# Mutating a minibinder against a Legionella aromatic compounds catabolism protein

The surface this binder covers runs from the target's N-terminal loop and neighboring helix, across an aromatic patch, to a loop containing a proline. The target is a Legionella protein annotated for aromatic compounds catabolism, possibly a single domain of it, and the binder is a helical protein of 93 residues.

Target sequence: MDFNSSDIKKYLLKKLEKKSPLIAFCQPKIDFITEKACQIRLPLNDHTKSHLGSMGFGALAVGADLTGGLLAWFHIQKMPNNYDFCFAAAQIKFLKKPSSEVIFCCRDGDLISASLKSLQPKEKINITINVIATIESTLFEKKAAVFDLNLSIKNRGKV

Starting binder: SKKLSLKEAEKLFDEISPRILKKAKEAGVSDDLYMDIALKLWFIKQGVKDGVVDPEFLEELEQVDSSNLESFLKSSKFSRRMRKIKEYFARRN

Computed backbone of the complex, before any changes:
Amino acid sequence: MDFNSSDIKKYLLKKLEKKSPLIAFCQPKIDFITEKACQIRLPLNDHTKSHLGSMGFGALAVGADLTGGLLAWFHIQKMPNNYDFCFAAAQIKFLKKPSSEVIFCCRDGDLISASLKSLQPKEKINITINVIATIESTLFEKKAAVFDLNLSIKNRGKV
Amino acid sequence: SKKLSLKEAEKLFDEISPRILKKAKEAGVSDDLYMDIALKLWFIKQGVKDGVVDPEFLEELEQVDSSNLESFLKSSKFSRRMRKIKEYFARRN
């Protein structure tokens, strides 16, 4: 069984969109979720663009939140304990105004996994994960934004 | 019980896993439960690859049918099998 099959990704998005109309409004697609990384896409359209024509800051934040959050969620499902997480802070560098579809990638799976394994029941930790937003081009990918997300994780103990 | 190599166990599980998903569709499970089953099967596959799944668990998975799927997934035996795998991966670097 491949967790990244089109059927499984479809069901996962359906669940997320039901829980968050904001995510549904941005029309994300999941490229893959692995132990190491998560990659998603947001289209540039009337839902995600600003009145300036490029992808709006709010849509970029949704994309980064979803990408980092899915990777954290994926690792938590493999743990024997329950965990809560949220993003307590974010720092964003805008490098290029996105005028096309944006690809979001977080490659901090090993950091998240190690943090979960070391965190004792009732403890809380803050780690920084990176989500890189890129614009596909014919010759090279170009970074549009870099998100440093403060991932706050609490171990709630065994169920 | 018979002993299986890691490759033999993987081959057996790769036959079992899609059958369970087919049985879930036949049972008419919700989309949420179907995704949960798929995630569990993916996770069990990781345990099979690392040799931490007992042949008896593979035999139990072979016995799953549309009529007993939900009760099997809720059983204490299944929960203990899953916890053993989760604890292994929680310790692995």
């Amino acid at each position: 069984m491949d967790f990244n099959s089109s059927d499984i990704k479809k069901y996962l998005l359906k669940k997320l969109e039901k829980k968050s109309p904001l995510i549904a409004f941005c029309q994300p697609k999941i490229d893959f979720i692995t132990e190491k990384a998560c990659q998603i896409r947001l289209p540039l359209n009337d839902h995600t663009k600003s009145h300036l024509g490029s992808m709006g800051f709010g849509a970029l934040a949704v994309g980064a939140d979803l990408t980092g959050g899915l990777l954290a969620w994926f690792h938590i499902q493999k743990m024997p304990n329950n965990y809560d997480f949220c993003f307590a802070a974010a720092q964003i560098k805008f490098l290029k105004k996105p005028s096309s579809e944006v690809i979001f990638c977080c490659r901090d799976g090993d950091l998240i996994s190690a943090s979960l394994k070391s965190l004792q029941p009732k403890e809380k930790i803050n780690i920084t994960i990176n989500v890189i937003a890129t614009i596909e081009s014919t010759l090279f990918e170009k970074k549009a934004a870099v998100f440093d997300l403060n991932l706050s994780i609490k171990n709630r103990g065994k169920v | 019980s018979k002993k299986l190599s890691l490759k033999e166990a993987e081959k057996l599980f790769d036959e079992i896993s899609p059958r369970i998903l087919k049985k879930a569709k036949e049972a008419g499970v919700s989309d949420d439960l179907y995704m949960d089953i798929a995630l569990k099967l993916w996770f069990i596959k990781q345990g099979v690859k690392d040799g931490v799944v007992d042949p008896e668990f593979l035999e139990e998975l072979e016995q799953v049918d549309s009529s007993n799927l939900e009760s099997f997934l809720k059983s204490s035996k299944f929960s203990r099998r899953m916890r053993k795998i989760k604890e292994y991966f929680a310790r692995r670097n």

All structures and binding outcomes here are computed, and none is measured. Each design mutates the working design, the best so far, which is initially the starting binder. Mutations always refer to binder residues.

## 1. K40N

K40, in binder helix 2, has no steady contact with the target. With K40N, the predicted complex seems about as tightly bound. Asparagine makes no lasting contact either, though binder K86 gains a hydrogen bond to the backbone of target Q77. The mutation is not kept.

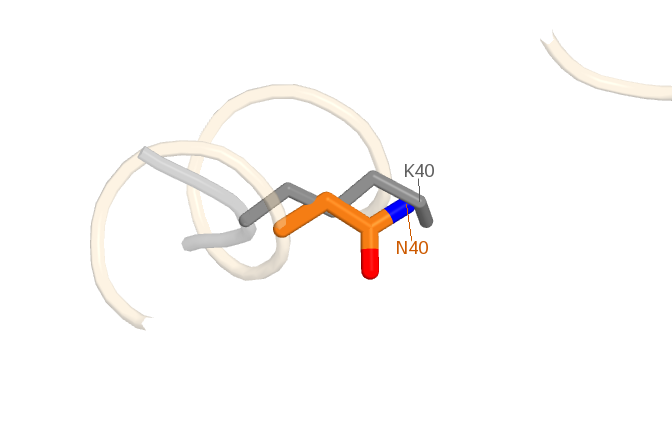
K40N, with no target residue near enough to draw; close-ups show old side chains in gray, new ones in orange and target residues in blue. The close-ups each come from a single predicted structure, whose polar contacts are dashed; the text goes by what most predictions agree on, which may be fewer bonds.

## 2. K86L

K86, in helix 5, lies against target K78, M79 and P80. Provided K86L is present, the binder's hold is expected to loosen. No reliable binding arrangement emerges, and K86 stays. Leucine is also able to pack, so lysine's reach or charged tip may be what matters.

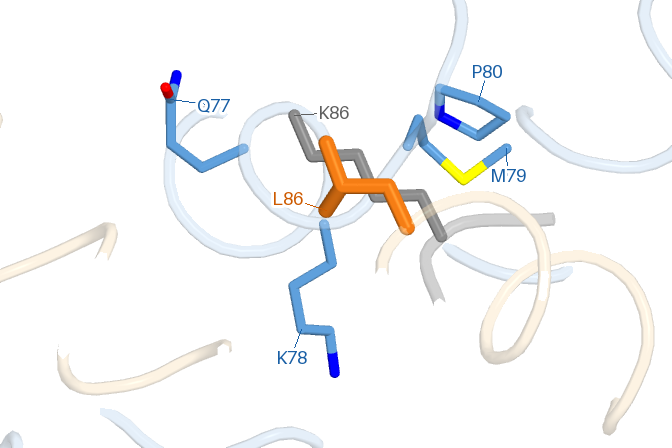
K86L beside target Q77, K78, M79 and P80.

## 3. M35E/F89Y

M35, in helix 2, rests on target Y11 and L12, while F89 hydrogen-bonds with target K117 through backbone. M35E/F89Y is predicted to bind more weakly than the working design. Its placement is uncertain, and both mutations are dropped. A charge against nonpolar side chains could be costly, but F89Y may contribute too.

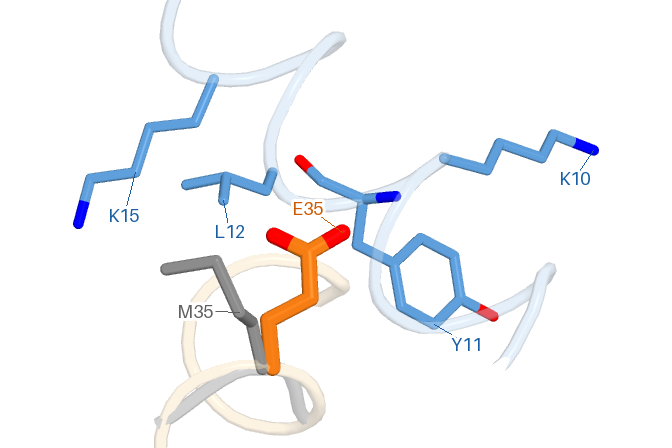
M35E overlaid on the earlier pose, with target K10, Y11, L12 and K15.

## 4. M35V

Here M35, the neighbor of target Y11 and L12, changes alone. With M35V, the modelled complex seems far more tightly bound, and this becomes the working design.

Valine keeps those contacts and adds target W73. Binder K25 now forms a salt bridge with target D7 and leans on Y11, and binder D31 packs against target K14, although binder R92 loses its salt bridge to target E35. A shorter side chain making more contacts suggests that compact valine lets the helix settle closer.

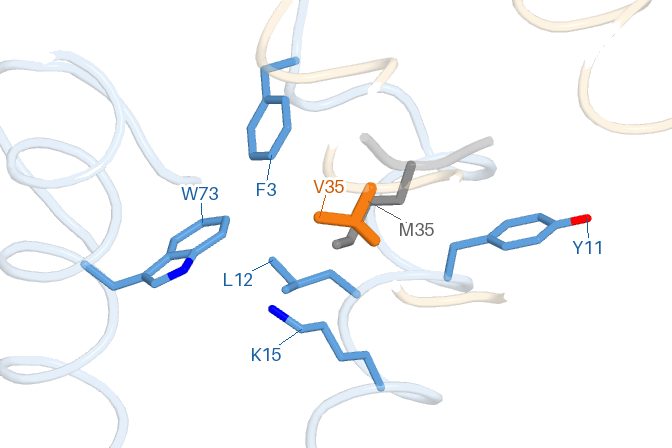
M35V among target F3, Y11, L12, K15 and W73.

## 5. K25Y/K86M

K25, in helix 1, pairs with target D7 and touches Y11; K86 meets target K78 through P80. Provided K25Y/K86M is present, the predicted hold loosens greatly. The binder has no dependable placement, and the design is discarded. Tyrosine cannot form the salt bridge, but the effects of the two mutations cannot be separated.

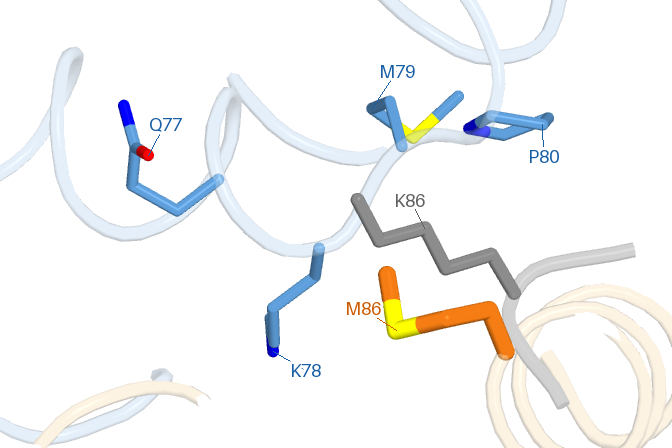
K86M near target Q77, K78, M79 and P80.

## 6. V35Y/R83E

V35 sits against target Y11, L12 and W73. R83, in helix 5, hydrogen-bonds to the backbone of target P80 and touches the similarly charged K158. Compared with the working design, V35Y/R83E is computed to be far weaker. No convincing complex forms, so neither is kept. Glutamate should suit the nearby lysine, which makes crowding by tyrosine the likelier, though unproven, cause.

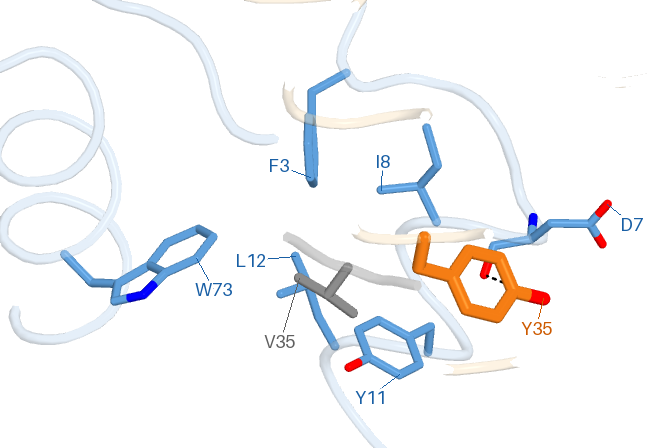
V35Y with target F3, Y11, L12 and W73 among the surrounding residues.

## 7. Y34Q

Y34, in helix 2, hydrogen-bonds to target D7 and covers I8 and Y11. With Y34Q, the predicted complex seems much more loosely bound. Glutamine finds no steady partner, and the binder also loses V35's contact with target W73 and F89's bond to target K117. The ring probably helps seat the whole binder, and Y34 stays.

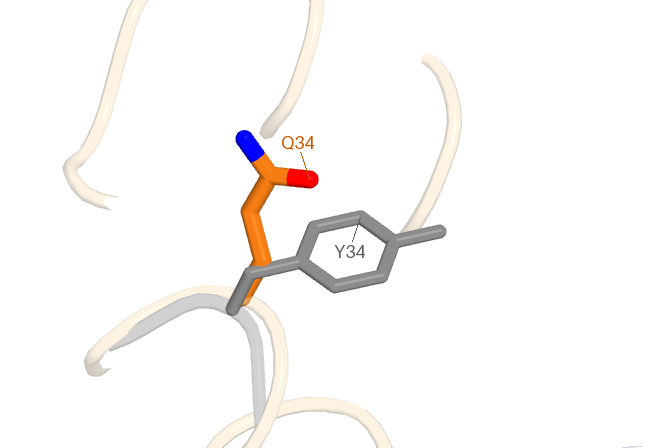
Y34Q, with the old binder overlaid on the new pose and no target residue close enough to draw.

## 8. D31Y/D32E

In helix 2, D31 touches target Y11, K14 and K15, forming a salt bridge with K14, and D32 touches K15. Provided D31Y/D32E is present, the hold is expected to loosen sharply. The model cannot place the binder with confidence, and the pair is dropped. D32E conserves charge, so trading D31's salt bridge for a bulky ring is the more plausible cause.

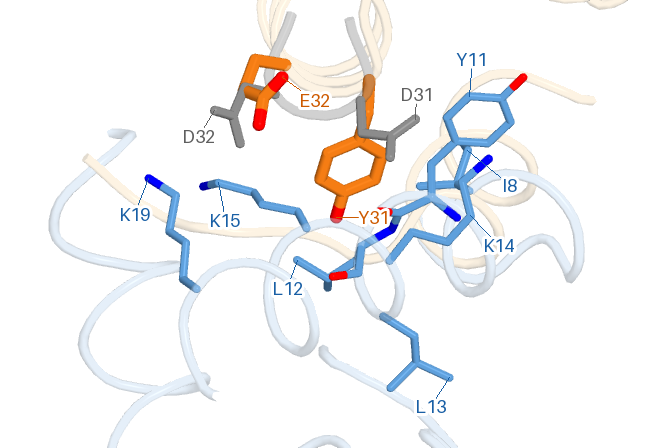
D31Y/D32E overlaid on the earlier pose, near target Y11, K14, K15 and K19.

## 9. K25I/K86D

These lysines contact target D7 and Y11 (K25) and target K78 through P80 (K86). Against the working design, K25I/K86D is far weaker in prediction. Its position on the target is unresolved, and both lysines stay. Losing the salt bridge and shortening residue 86 could each be responsible.

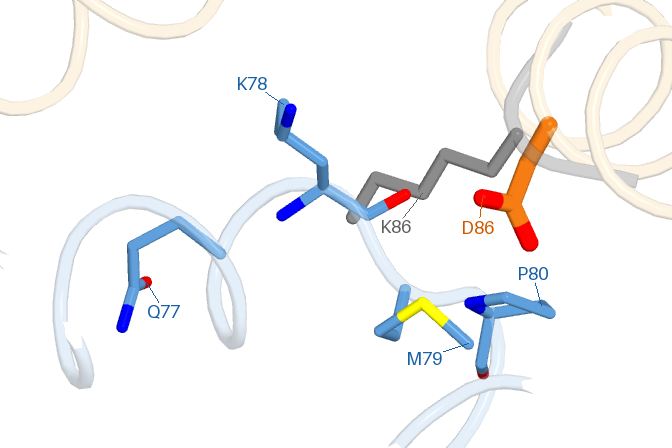
K86D overlaid on the earlier pose, with target Q77, K78, M79 and P80.

## 10. Y34F

Y34 offers its hydroxyl to target D7 and its ring to I8 and Y11. With Y34F, the modelled complex seems about as tightly bound, so the working design is unchanged. Phenylalanine retains only the Y11 contact. Set beside Y34Q, this suggests that the ring matters much more than the hydrogen bond.

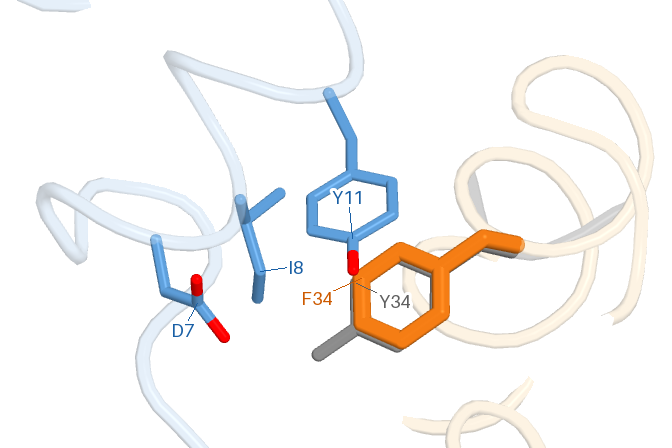
Y34F beside target D7, I8 and Y11.

## 11. W42Y/R83Q

W42, in helix 2, contacts target M1, F3, E35, F74 and K78. R83 bonds to the backbone of target P80 and lies near K158. Provided W42Y/R83Q is present, the predicted hold tightens, making this the working design.

Tyrosine stays on target F3 and F74, while glutamine keeps the backbone bond and packs against P80. Binder L41 and F43 gain contacts with target M1 and Q77, respectively. A better-fitting ring, relief of repulsion from K158, or both may explain the gain.

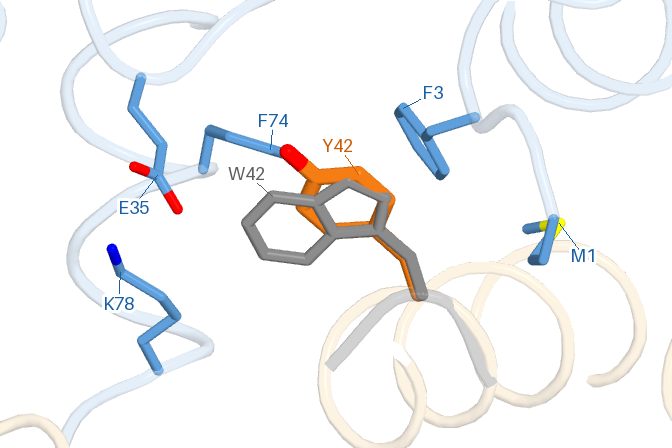
W42Y among target M1, F3, E35, F74 and K78.

## 12. Y42N

Y42 lies on target F3 and F74. Y42N is predicted to bind far more weakly than the working design and is rejected. Asparagine touches only F3. Binder D31 gains a salt bridge to target K18, but binder D31, Y34 and L41 lose packing on target K15, I8 and M1, respectively. This aromatic patch apparently needs a ring to cover it.

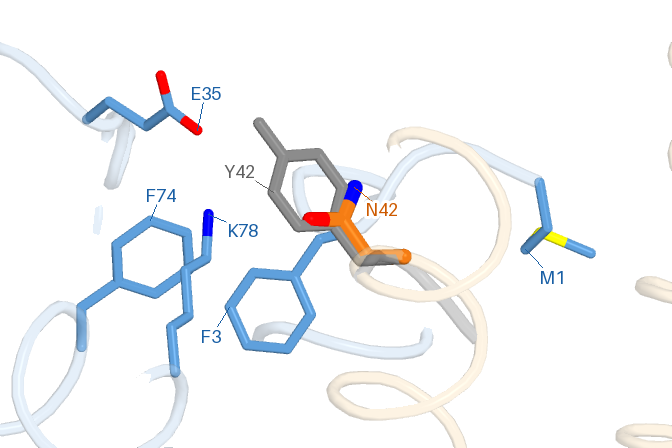
Y42N with target M1, F3, E35, F74 and K78.

## 13. L39Y/L73V

L39, in helix 2, contacts target F3, W73, F74 and Q77; binder L73, in helix 4, has no steady target contact. With L39Y/L73V, the computed complex seems more tightly bound, and both mutations join the working design.

Y39 keeps leucine's partners and adds a hydrogen bond to the backbone of target F74. Binder Y42 gains one to target E35, while Y34's bond to target D7 and the new L41 and F43 contacts disappear. V73 remains off the interface, so Y39 is the likelier contributor, though it is never tested alone.

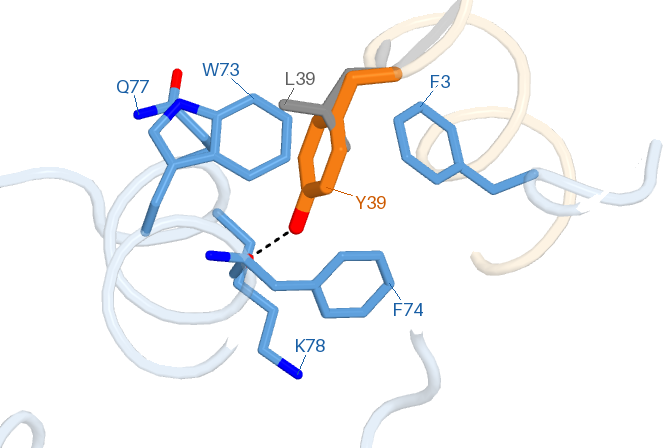
L39Y among target F3, W73, F74, Q77 and K78.

## 14. V35M/K86L

V35 nestles against target Y11, L12, K15 and W73, and K86 against target K78 through P80. Provided V35M/K86L is present, the modelled hold loosens greatly. No trustworthy arrangement appears, and the pair is dropped. This agrees with the separate predictions favoring valine at 35 and lysine at 86.

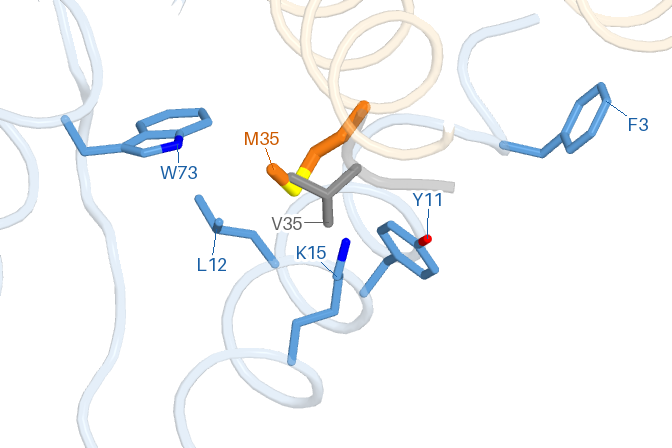
V35M near target F3, Y11, L12, K15 and W73.

## 15. F43T/K86W

F43, in helix 2, touches target K78, which K86 contacts along with M79 and P80. Relative to the working design, F43T/K86W is expected to be much weaker and is not kept. Threonine makes no steady contact, and tryptophan reaches only K78. Binder L21 gains target I8, but Q83 and F89 lose their links to target P80 and K117, suggesting that helix 5 is displaced.

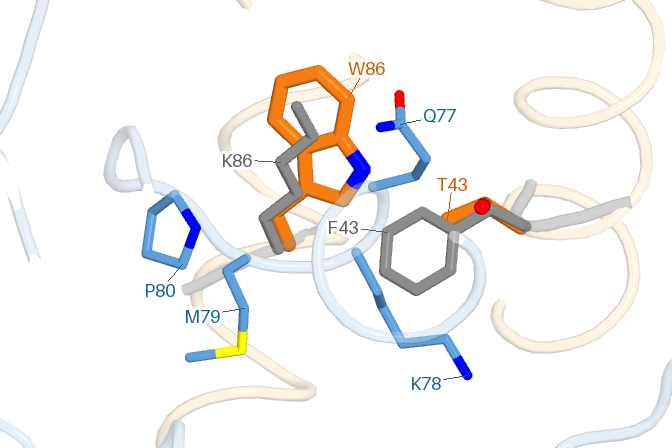
K86W and F43T with target Q77, K78, M79 and P80.

## 16. L21V/K25M

In helix 1, L21 rests on target M1, and K25 engages target D7 and Y11. With L21V/K25M, the predicted complex seems far more loosely bound, so both are discarded. Valine still touches M1, as binder L41 now does, but methionine only grazes Y11 and cannot pair with D7. That points to the lost lysine, without clearing L21V.

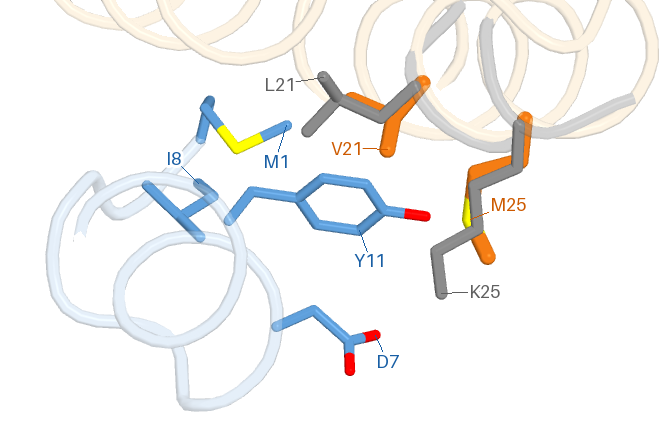
K25M and L21V beside target M1, D7, I8 and Y11.

## 17. F43T/K86E

F43 and K86 share target K78, with K86 extending to M79 and P80. Provided F43T/K86E is present, the hold is predicted to loosen markedly. The binder's placement is doubtful, and the design is set aside. An acid near target K78 does not rescue this pair, although the cost of F43T alone is unknown.

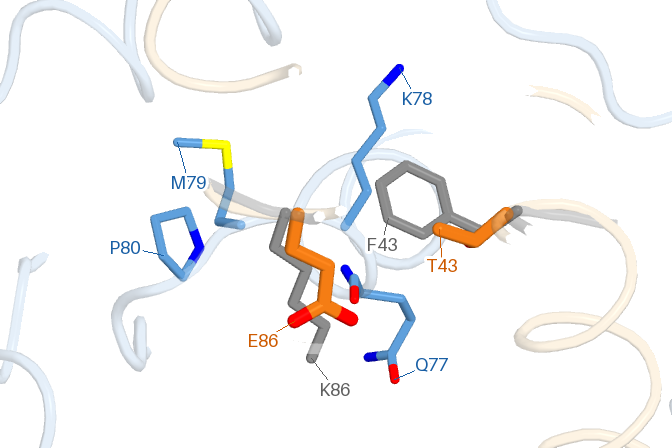
K86E and F43T overlaid on the earlier pose, with target Q77, K78, M79 and P80.

## 18. F13I

F13, in helix 1, only brushes target M1. F13I and the working design are roughly equivalent in predicted binding, and F13 stays. Isoleucine has no steady contact, while binder D14 gains a hydrogen bond to M1's backbone and binder K45 packs against M1. Position 13 appears peripheral.

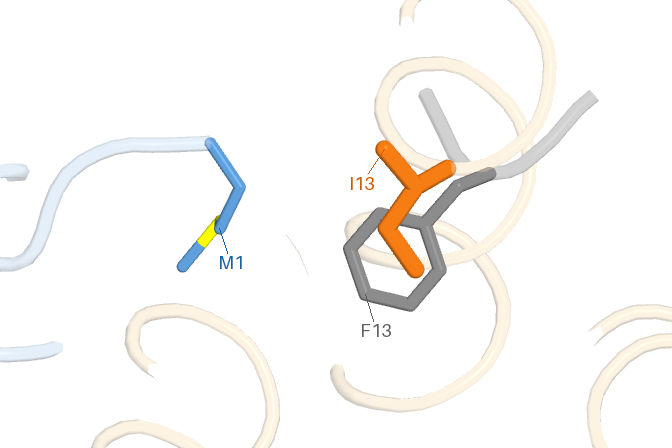
F13I near target M1.

## The resulting binder

The best design overall is design 13, carrying M35V/L39Y/W42Y/L73V/R83Q. It is predicted to bind far better than the starting binder, with a confidently modelled interface.

Final binder: SKKLSLKEAEKLFDEISPRILKKAKEAGVSDDLYVDIAYKLYFIKQGVKDGVVDPEFLEELEQVDSSNLESFVKSSKFSRRMQKIKEYFARRN

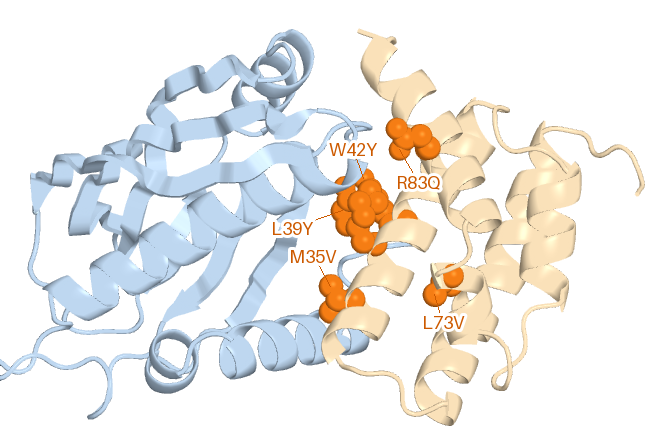
The whole final complex, with the target in pale blue, the binder in pale orange and side chains that differ from the start as orange spheres.

## What this target wants from a binder

The predictions favor a nonpolar and aromatic face on binder helix 2. Position 35 does best with compact valine against target Y11, L12 and W73. Position 34 needs a ring on target Y11, with the hydroxyl optional. Tyrosines at 39 and 42 cover target F3 and F74 and add hydrogen bonds, although each arrives with a second mutation.

Around that core, the predictions favor complementary charges: binder K25 opposite target D7, and binder D31 and D32 opposite target K14, K15 and K19. Near target K78 through P80, they favor keeping F43 and K86, with neutral glutamine at 83. The evidence here comes mostly from paired mutations, but every design that replaces K86 has weaker predicted binding.

The changes to avoid, by these predictions, are larger or charged side chains at 35, small polar replacements for the rings at 34 and 42, and the loss of K25, D31 or K86.